A binder at this site on a DUF4142 domain-containing protein from Hyphomicrobiales has to cover a largely nonpolar stretch of helix and loop while accommodating the acidic and basic side chains beside it. Every outcome here is a prediction drawn from computer models of the two proteins together, and neither structures nor binding have been measured.

Target sequence: MKPIRLLAASALFGSIATFAWAQSQVMSGQDFAAAAASSDMFEIQSSQLALEKAQNDSVKEFAQMMIDDHTKASEELKAAAEKDGVTVPTEMDEKHKAQLEQLNSAPTESFDAAYVTAQQAAHEEGVTLMTSFAESGQEAALKAHAAKTAPIIQTHLEHVQKLQAPQ

Starting binder sequence: LLEIILAILKIQKRIVQNLIRIYKRRYKRAAGNGRRQRRYKRIIRELYQIKGVLFIQANRVENAILAQ

A model of the two together, with the target as the first chain:
Amino acid sequence: MKPIRLLAASALFGSIATFAWAQSQVMSGQDFAAAAASSDMFEIQSSQLALEKAQNDSVKEFAQMMIDDHTKASEELKAAAEKDGVTVPTEMDEKHKAQLEQLNSAPTESFDAAYVTAQQAAHEEGVTLMTSFAESGQEAALKAHAAKTAPIIQTHLEHVQKLQAPQ
Amino acid sequence: LLEIILAILKIQKRIVQNLIRIYKRRYKRAAGNGRRQRRYKRIIRELYQIKGVLFIQANRVENAILAQ
Repeated sequence: MKPIRLLAASALFGSIATFAWAQSQVMSGQDFAAAAASSDMFEIQSSQLALEKAQNDSVKEFAQMMIDDHTKASEELKAAAEKDGVTVPTEMDEKHKAQLEQLNSAPTESFDAAYVTAQQAAHEEGVTLMTSFAESGQEAALKAHAAKTAPIIQTHLEHVQKLQAPQ
Repeated sequence: LLEIILAILKIQKRIVQNLIRIYKRRYKRAAGNGRRQRRYKRIIRELYQIKGVLFIQANRVENAILAQ
């Protein structure tokens, strides 16, 4: 066996062990609800900041859409969680708190780019979260919420990607 | 230690995302073959499940680092 093929096989083996471990795990409704709630709070609060600080009208328009859609999604999440007997946290996690603080500290001339970059990353994570739980979730109302929300998050991701690819 | 674990989880999420991109392309190329498209769609869904677990674990590690 050539040394390059042995190195590739070793890297692939490590990835297979991680995939097997990950496949043996199931995202709980509590993990889903906590992540979704933290994401909604981040989207609402970072977008409120963008209405105040962004300079580009298209960015402000996107921010208003994020406030409207994620406020509605947050209410629907709470209703689904109540039906499934799952507690929804009321505070953002430390990761989202840190991301919000970074945006708040961004210089005026770089705020729009920082916001759009954060929104793309957050919505890529949101597609993963909603799609994963829609597939594997065991709590019926939360699973239905994830399935309804996934295409909405995908639409948001496509919108923010157009903001990054001008002309 | 936690920072090393986070870096590994991030690499593994990237590998899974590359696999998702590959199978999405295969799904598009299988237009007109319903059996293949259903198989590729199932694989993509399984890959998203794996990525979701990796995402939750990476979040847990990152939040633990930030709480220090």

The binder is a 68-residue minibinder that makes most of its contacts through its second helix, with a smaller contribution from the first. Substitutions always refer to the binder, and each design is built on and compared with the current lead, initially the starting sequence.

The first design, R60K, changes a second-helix arginine that forms a salt bridge with target D31. The substitution is computed to be favorable, and this design becomes the current lead. Lysine keeps the salt bridge, and binder Q12 gains contact with target S15. The smaller cationic group may let the binder settle more comfortably, though the contacts show no clear cause.

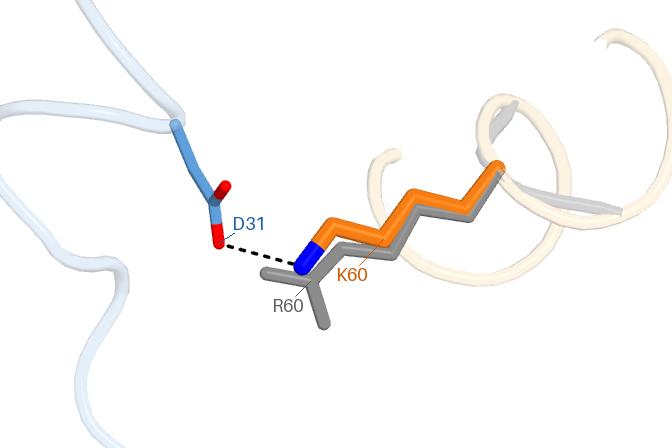
R60K beside target D31, with the old side chain in gray, the new one in orange and target residues in blue. These views use one predicted model apiece and draw its polar contacts as dashes; the text goes by what most predictions agree on, which may be fewer bonds.

V53N replaces a second-helix valine that rests against target W21, A22 and Q25. It is expected to reduce affinity and is dropped. Asparagine hydrogen-bonds to the backbone of target A22 and Q25 but leaves W21, while binder V16 loses target F19 and binder Q12 trades target S15 for F19. The new polar bonds probably fail to repay the lost nonpolar packing.

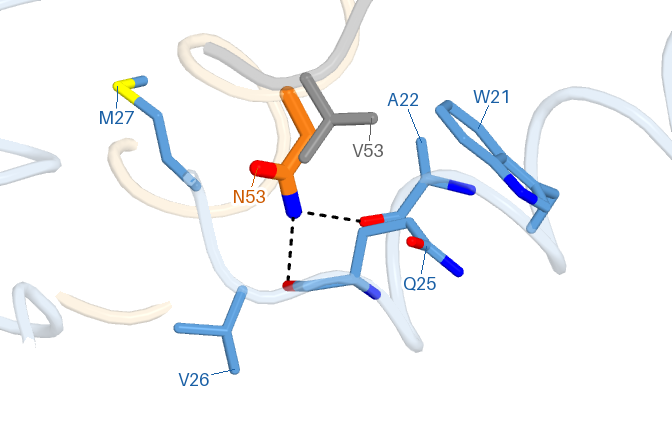
V53N among target W21, A22, Q25, V26 and M27.

I15L+K60P alters a first-helix isoleucine with no stable target contact and the lysine paired with target D31. The pair is computed to be strongly unfavorable, and the current lead stands. No reliable binding arrangement emerges. Proline is the likelier culprit, since it removes the charge and disrupts helical hydrogen bonding, but neither substitution is tested alone.

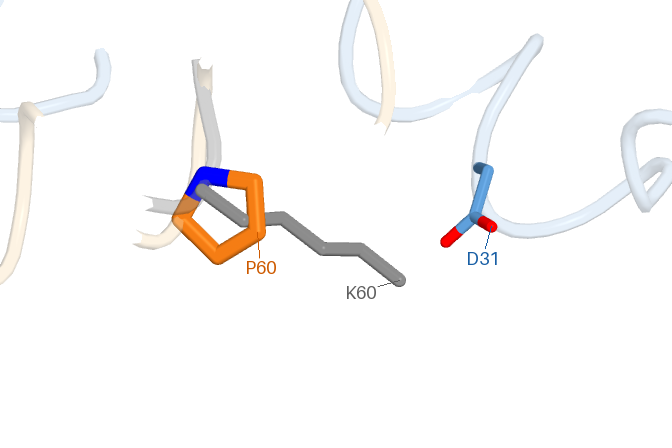
K60P next to target D31.

Near the end of the second helix, L66A shortens a leucine lying against target E94 and K95. Affinity is expected to fall, so the leucine stays. Alanine reaches only target E94. Binder E62 gains a salt bridge to target K95 but also sits close to the like-charged E125, and binder Q12 loses a hydrogen bond to target S15. Reduced packing may be the cost in this sequence context.

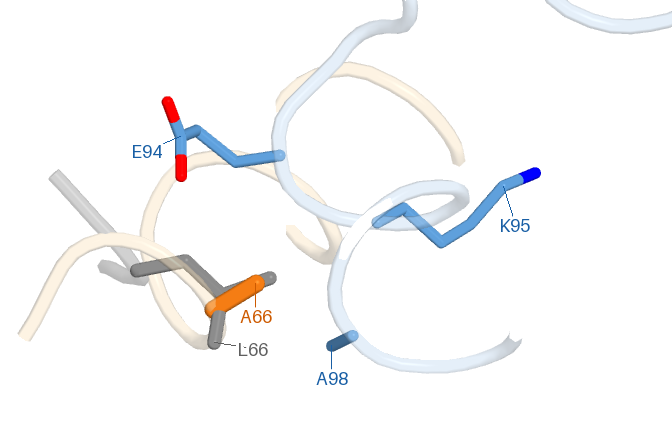
L66A with target E94, K95 and A98.

K51L exchanges a second-helix lysine that both hydrogen-bonds to and lies against target T128. Predicted affinity is essentially unchanged, as is the current lead. Leucine preserves the packing without the hydrogen bond, suggesting that the nonpolar part of the side chain does the useful work here.

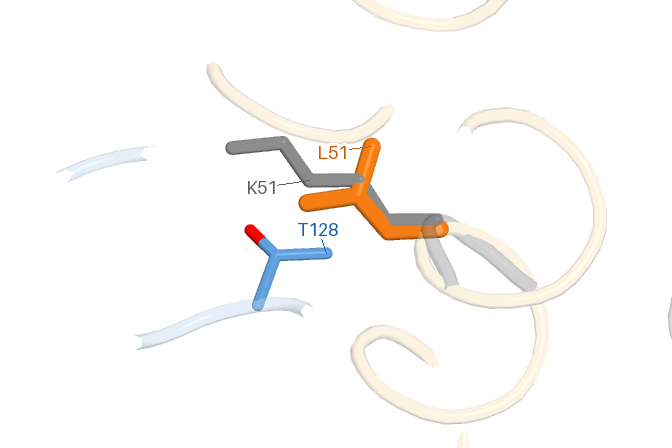
K51L facing target T128.

Q17K+K51L+N59L combines that substitution with changes to a first-helix glutamine lacking any steady contact and a second-helix asparagine hydrogen-bonded to target K95. This design is expected to enhance affinity, and all three substitutions enter the current lead. L51 stays against target T128, K17 grazes it, and L59 brushes target A35, D93 and K95. Binder Q49 and V53 now reach target V26, and binder F55 adds target T128. Broader packing may explain the gain, which cannot be assigned to a single substitution.

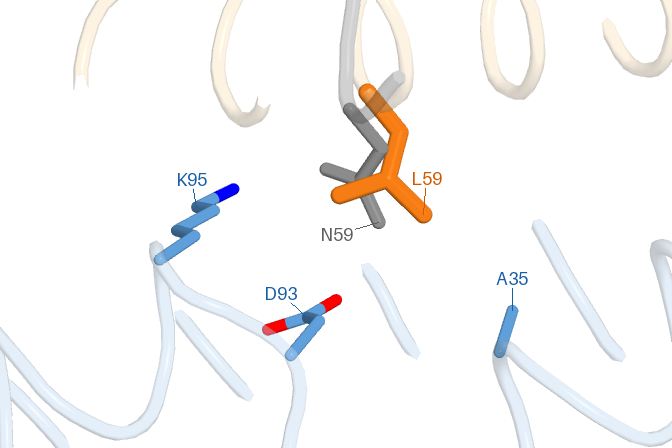
N59L near target A35, D93 and K95.

L51A+N63Q changes the leucine on target T128 and a second-helix asparagine that hydrogen-bonds to target D93 and the backbone of E94 and K95. The combination is computed to be unfavorable and is not kept. Alanine hardly reaches T128, and of those hydrogen bonds glutamine retains only the one to E94. Binder Q49 and V53 also lose target V26. New contacts, including a salt bridge from binder K17 to target E124, apparently do not compensate.

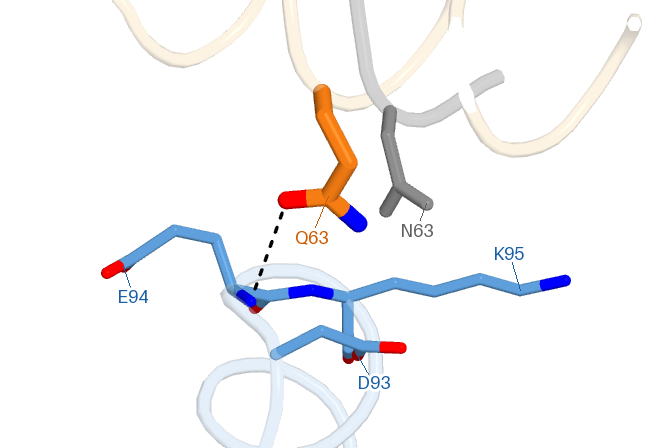
N63Q alongside target D93, E94 and K95.

I50Y+G52E+F55Q acts on the middle of the second helix. There I50 meets target F19, A22 and Q23, G52 skims target M27 and S132, and F55 covers target E125, T128 and L129. A large reduction in affinity is expected, and the design is discarded. The model finds no dependable placement for the binder. Crowding at positions 50 and 52, a poorly accommodated charge and the lost aromatic face at 55 could each contribute.

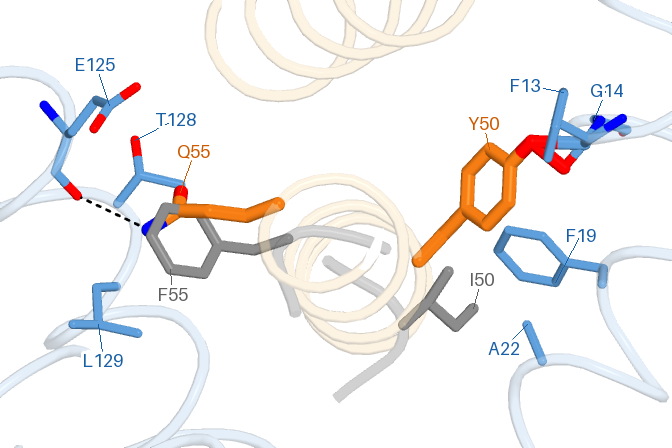
I50Y and F55Q with target residues including F19, A22, E125, T128 and L129.

In I8K+I56L+K60Q, the outgoing residues are first-helix I8, against target S15, second-helix I56, against target M27 and D31, and the lysine bridging to D31. The result is computed to be unfavorable, leaving the current lead in place. L56 keeps the same partners, but K8 and Q60 hold no steady contact, and binder Q49, L54 and N63 each lose an interaction. The missing salt bridge is a plausible cause, though it is not isolated.

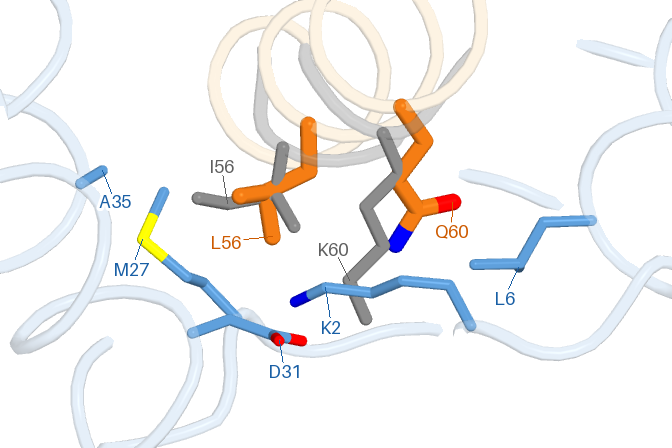
I56L and K60Q near target M27, D31 and A35.

I8V+N63S shortens both the isoleucine on target S15 and the asparagine bonded to target D93, E94 and K95. Together they are expected to reduce affinity, and neither is retained. Both new side chains make only glancing contact, and the hydrogen bonds at position 63 disappear. With the earlier glutamine variant, this suggests that asparagine has the appropriate reach, although both tests include another substitution.

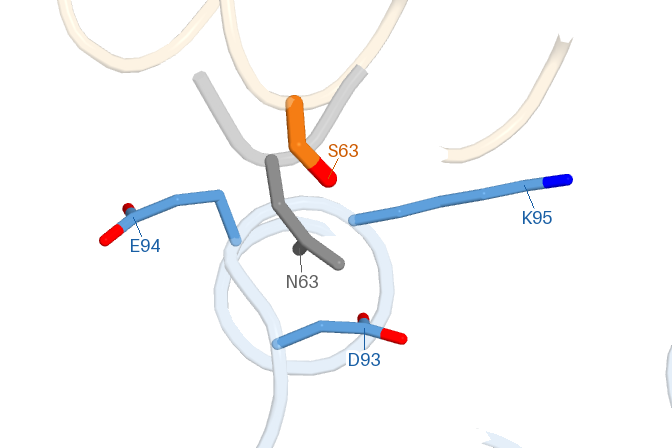
N63S opposite target D93, E94 and K95.

K17N+L54Y+I56V replaces the lysine grazing target T128, a second-helix leucine on target A22, and the isoleucine on target M27 and D31. The computed effect is about neutral, so the current lead carries on. N17 has no lasting contact and V56 keeps its partners, while Y54 adds target T18 and a hydrogen bond to the backbone of F19. Binder Q49 loses target V26. These positions seem tolerant, unless gains and losses cancel.

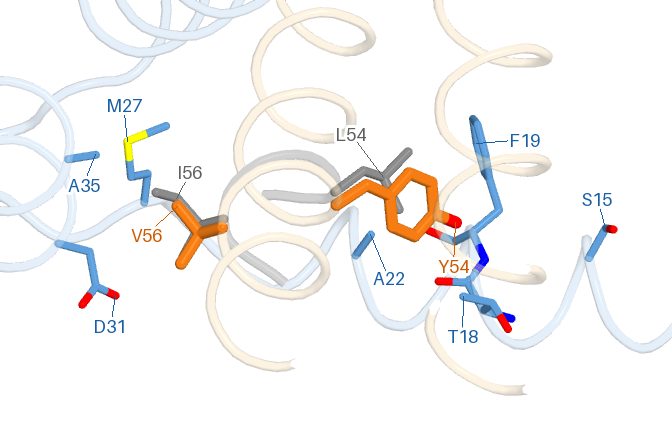
L54Y and I56V with target residues including T18, F19, A22, M27 and D31.

I50L+V53R+E62Q changes three second-helix residues: I50 on target F19, A22 and Q23, V53 on target W21, A22, Q25 and V26, and E62, which forms a salt bridge with target K95. Affinity is expected to drop sharply, and the design is set aside. L50 loses steady contact, R53 hydrogen-bonds to Q25 but abandons W21 and A22, and Q62 touches K95 without the charge pairing. As with V53N, polar bonds seem a poor exchange for nonpolar fit, though the other losses may matter as much.

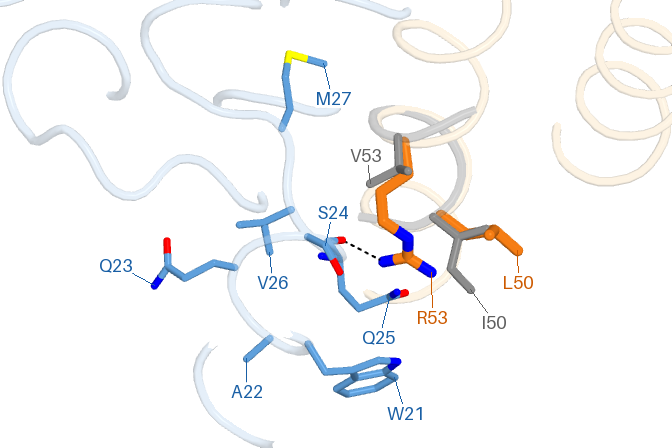
V53R and I50L along the target stretch from W21 to M27.

R36K+L66A pairs a change at a second-helix arginine that has no steady target contact with another shortening of the leucine on target E94 and K95. The pair is computed to be favorable and joins the current lead. K36 remains away from the target, and A66 touches only E94. Binder K17 and L59 settle against target T128 and A35, respectively, while binder Q49 loses its packing on target V26 and binder N63 its hydrogen bond to target D93. The contacts do not explain why L66A fares differently here; R36K or the substitutions adopted in between may be responsible.

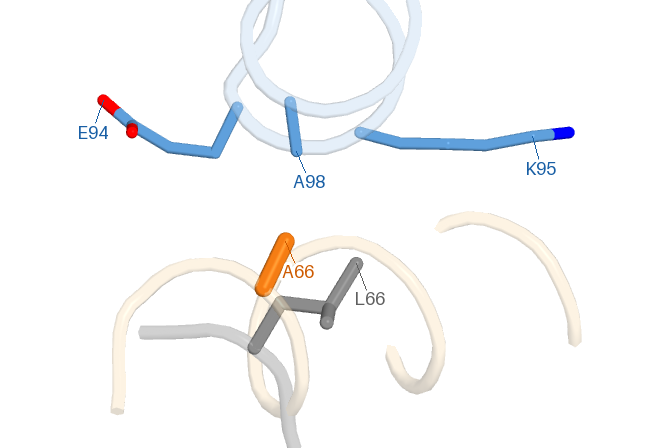
L66A in this design, with target E94, K95 and A98.

G52V adds a side chain where glycine lightly touches target M27 and S132. On its own, it is computed to be highly unfavorable, and glycine is kept. Valine presses against both residues, but binder V53 loses target V26 and the salt bridge between binder K60 and target D31 breaks. The added bulk probably wedges the helix away from its other partners.

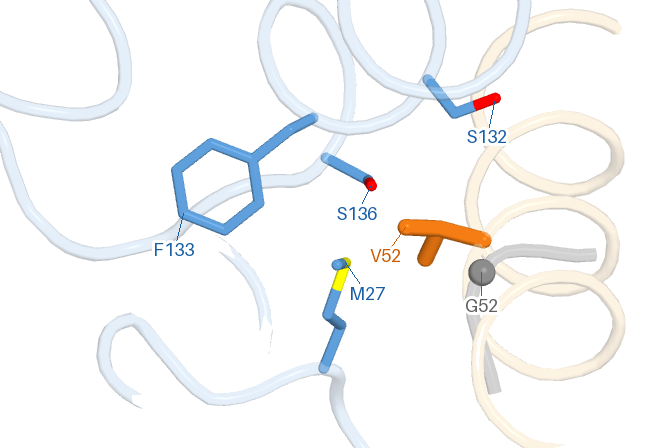
G52V among target M27, S132, F133 and S136.

K17F+L19K alters the first helix, where K17 now hydrogen-bonds to and rests on target T128 and L19 has no consistent contact. No appreciable change in affinity is expected, and the current lead is retained. Neither new residue engages the target steadily, so the interactions of K17 appear dispensable.

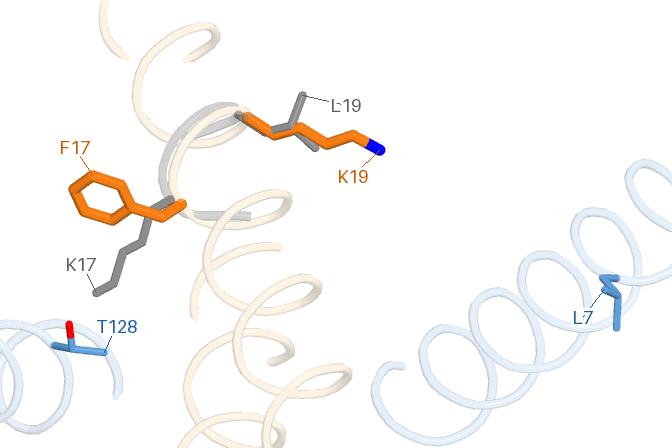
K17F and L19K with target L7 and T128.

Q12G+L19R removes a first-helix side chain lying on target T18 and F19 and again replaces the noncontacting L19. This design is expected to reduce affinity and is not adopted. Neither G12 nor R19 makes steady contact. Since a positive charge at 19 is tolerated in the preceding design, suspicion falls on glycine, which gives up packing and may loosen the helix.

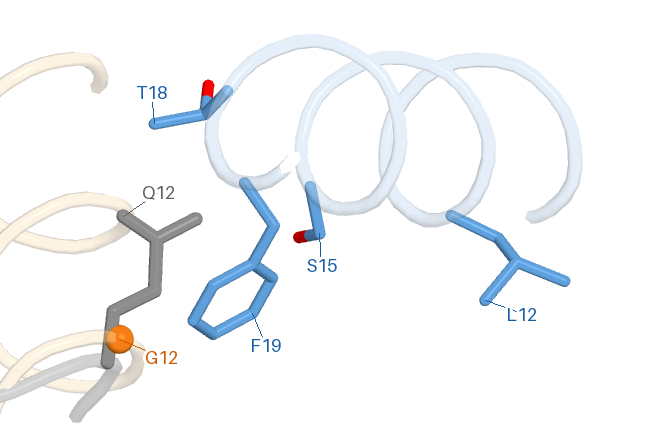
Q12G near target L12, S15, T18 and F19.

G52Q+E62D+A66I changes the glycine by target M27 and S132, the glutamate paired with target K95 and close to E125, and the alanine on target E94. The computed effect is severely unfavorable, and the current lead holds. The binder has no trustworthy modeled position. Crowding at 52 would fit the valine and glutamate variants, although the other two substitutions may contribute.

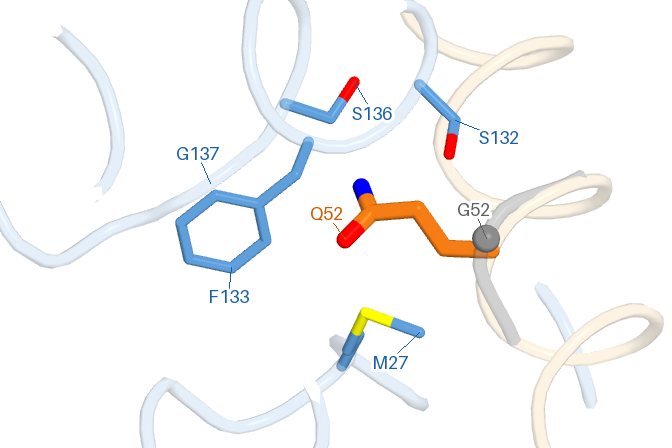
G52Q surrounded by target M27, S132, F133, S136 and G137.

The best design overall is the one that adds R36K+L66A, and it carries Q17K+R36K+K51L+N59L+R60K+L66A relative to the start. Its interface is modeled with confidence, and its predicted affinity is far greater than that of the starting binder.

Final binder sequence: LLEIILAILKIQKRIVKNLIRIYKRRYKRAAGNGRKQRRYKRIIRELYQILGVLFIQALKVENAIAAQ

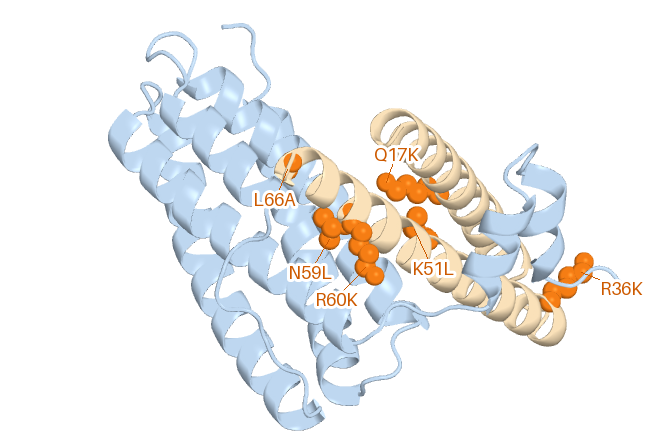
The whole final complex, with the target in pale blue, the binder in pale orange and side chains that differ from the start as orange spheres.

For this target, the predictions favor a second helix that lies close to the surface, with glycine at binder position 52 opposite target M27 and S132. Around it they favor nonpolar packing, most clearly from binder V53 on target W21 and A22. Binder I50 on target A22 and Q23, and binder F55 on target E125, T128 and L129, also look worth keeping, though they are changed only in combinations. Position 51 accepts leucine or lysine, both long enough to reach target T128, and position 56 appears to suit a branched aliphatic residue.

Farther along, the predictions favor lysine at binder position 60 for target D31 and asparagine at 63 for the backbone of target E94 and K95, with weaker support for leucine at 59 and glutamate at 62. On the first helix, binder Q12 appears useful against target T18 and F19. Binder positions 17, 19 and 54 seem to allow variety, and the preference at 66 depends on context. The modeled results argue against bulk at 52, polar side chains at 53, proline within the binding helix, and hydrogen bonds gained at the expense of nonpolar fit.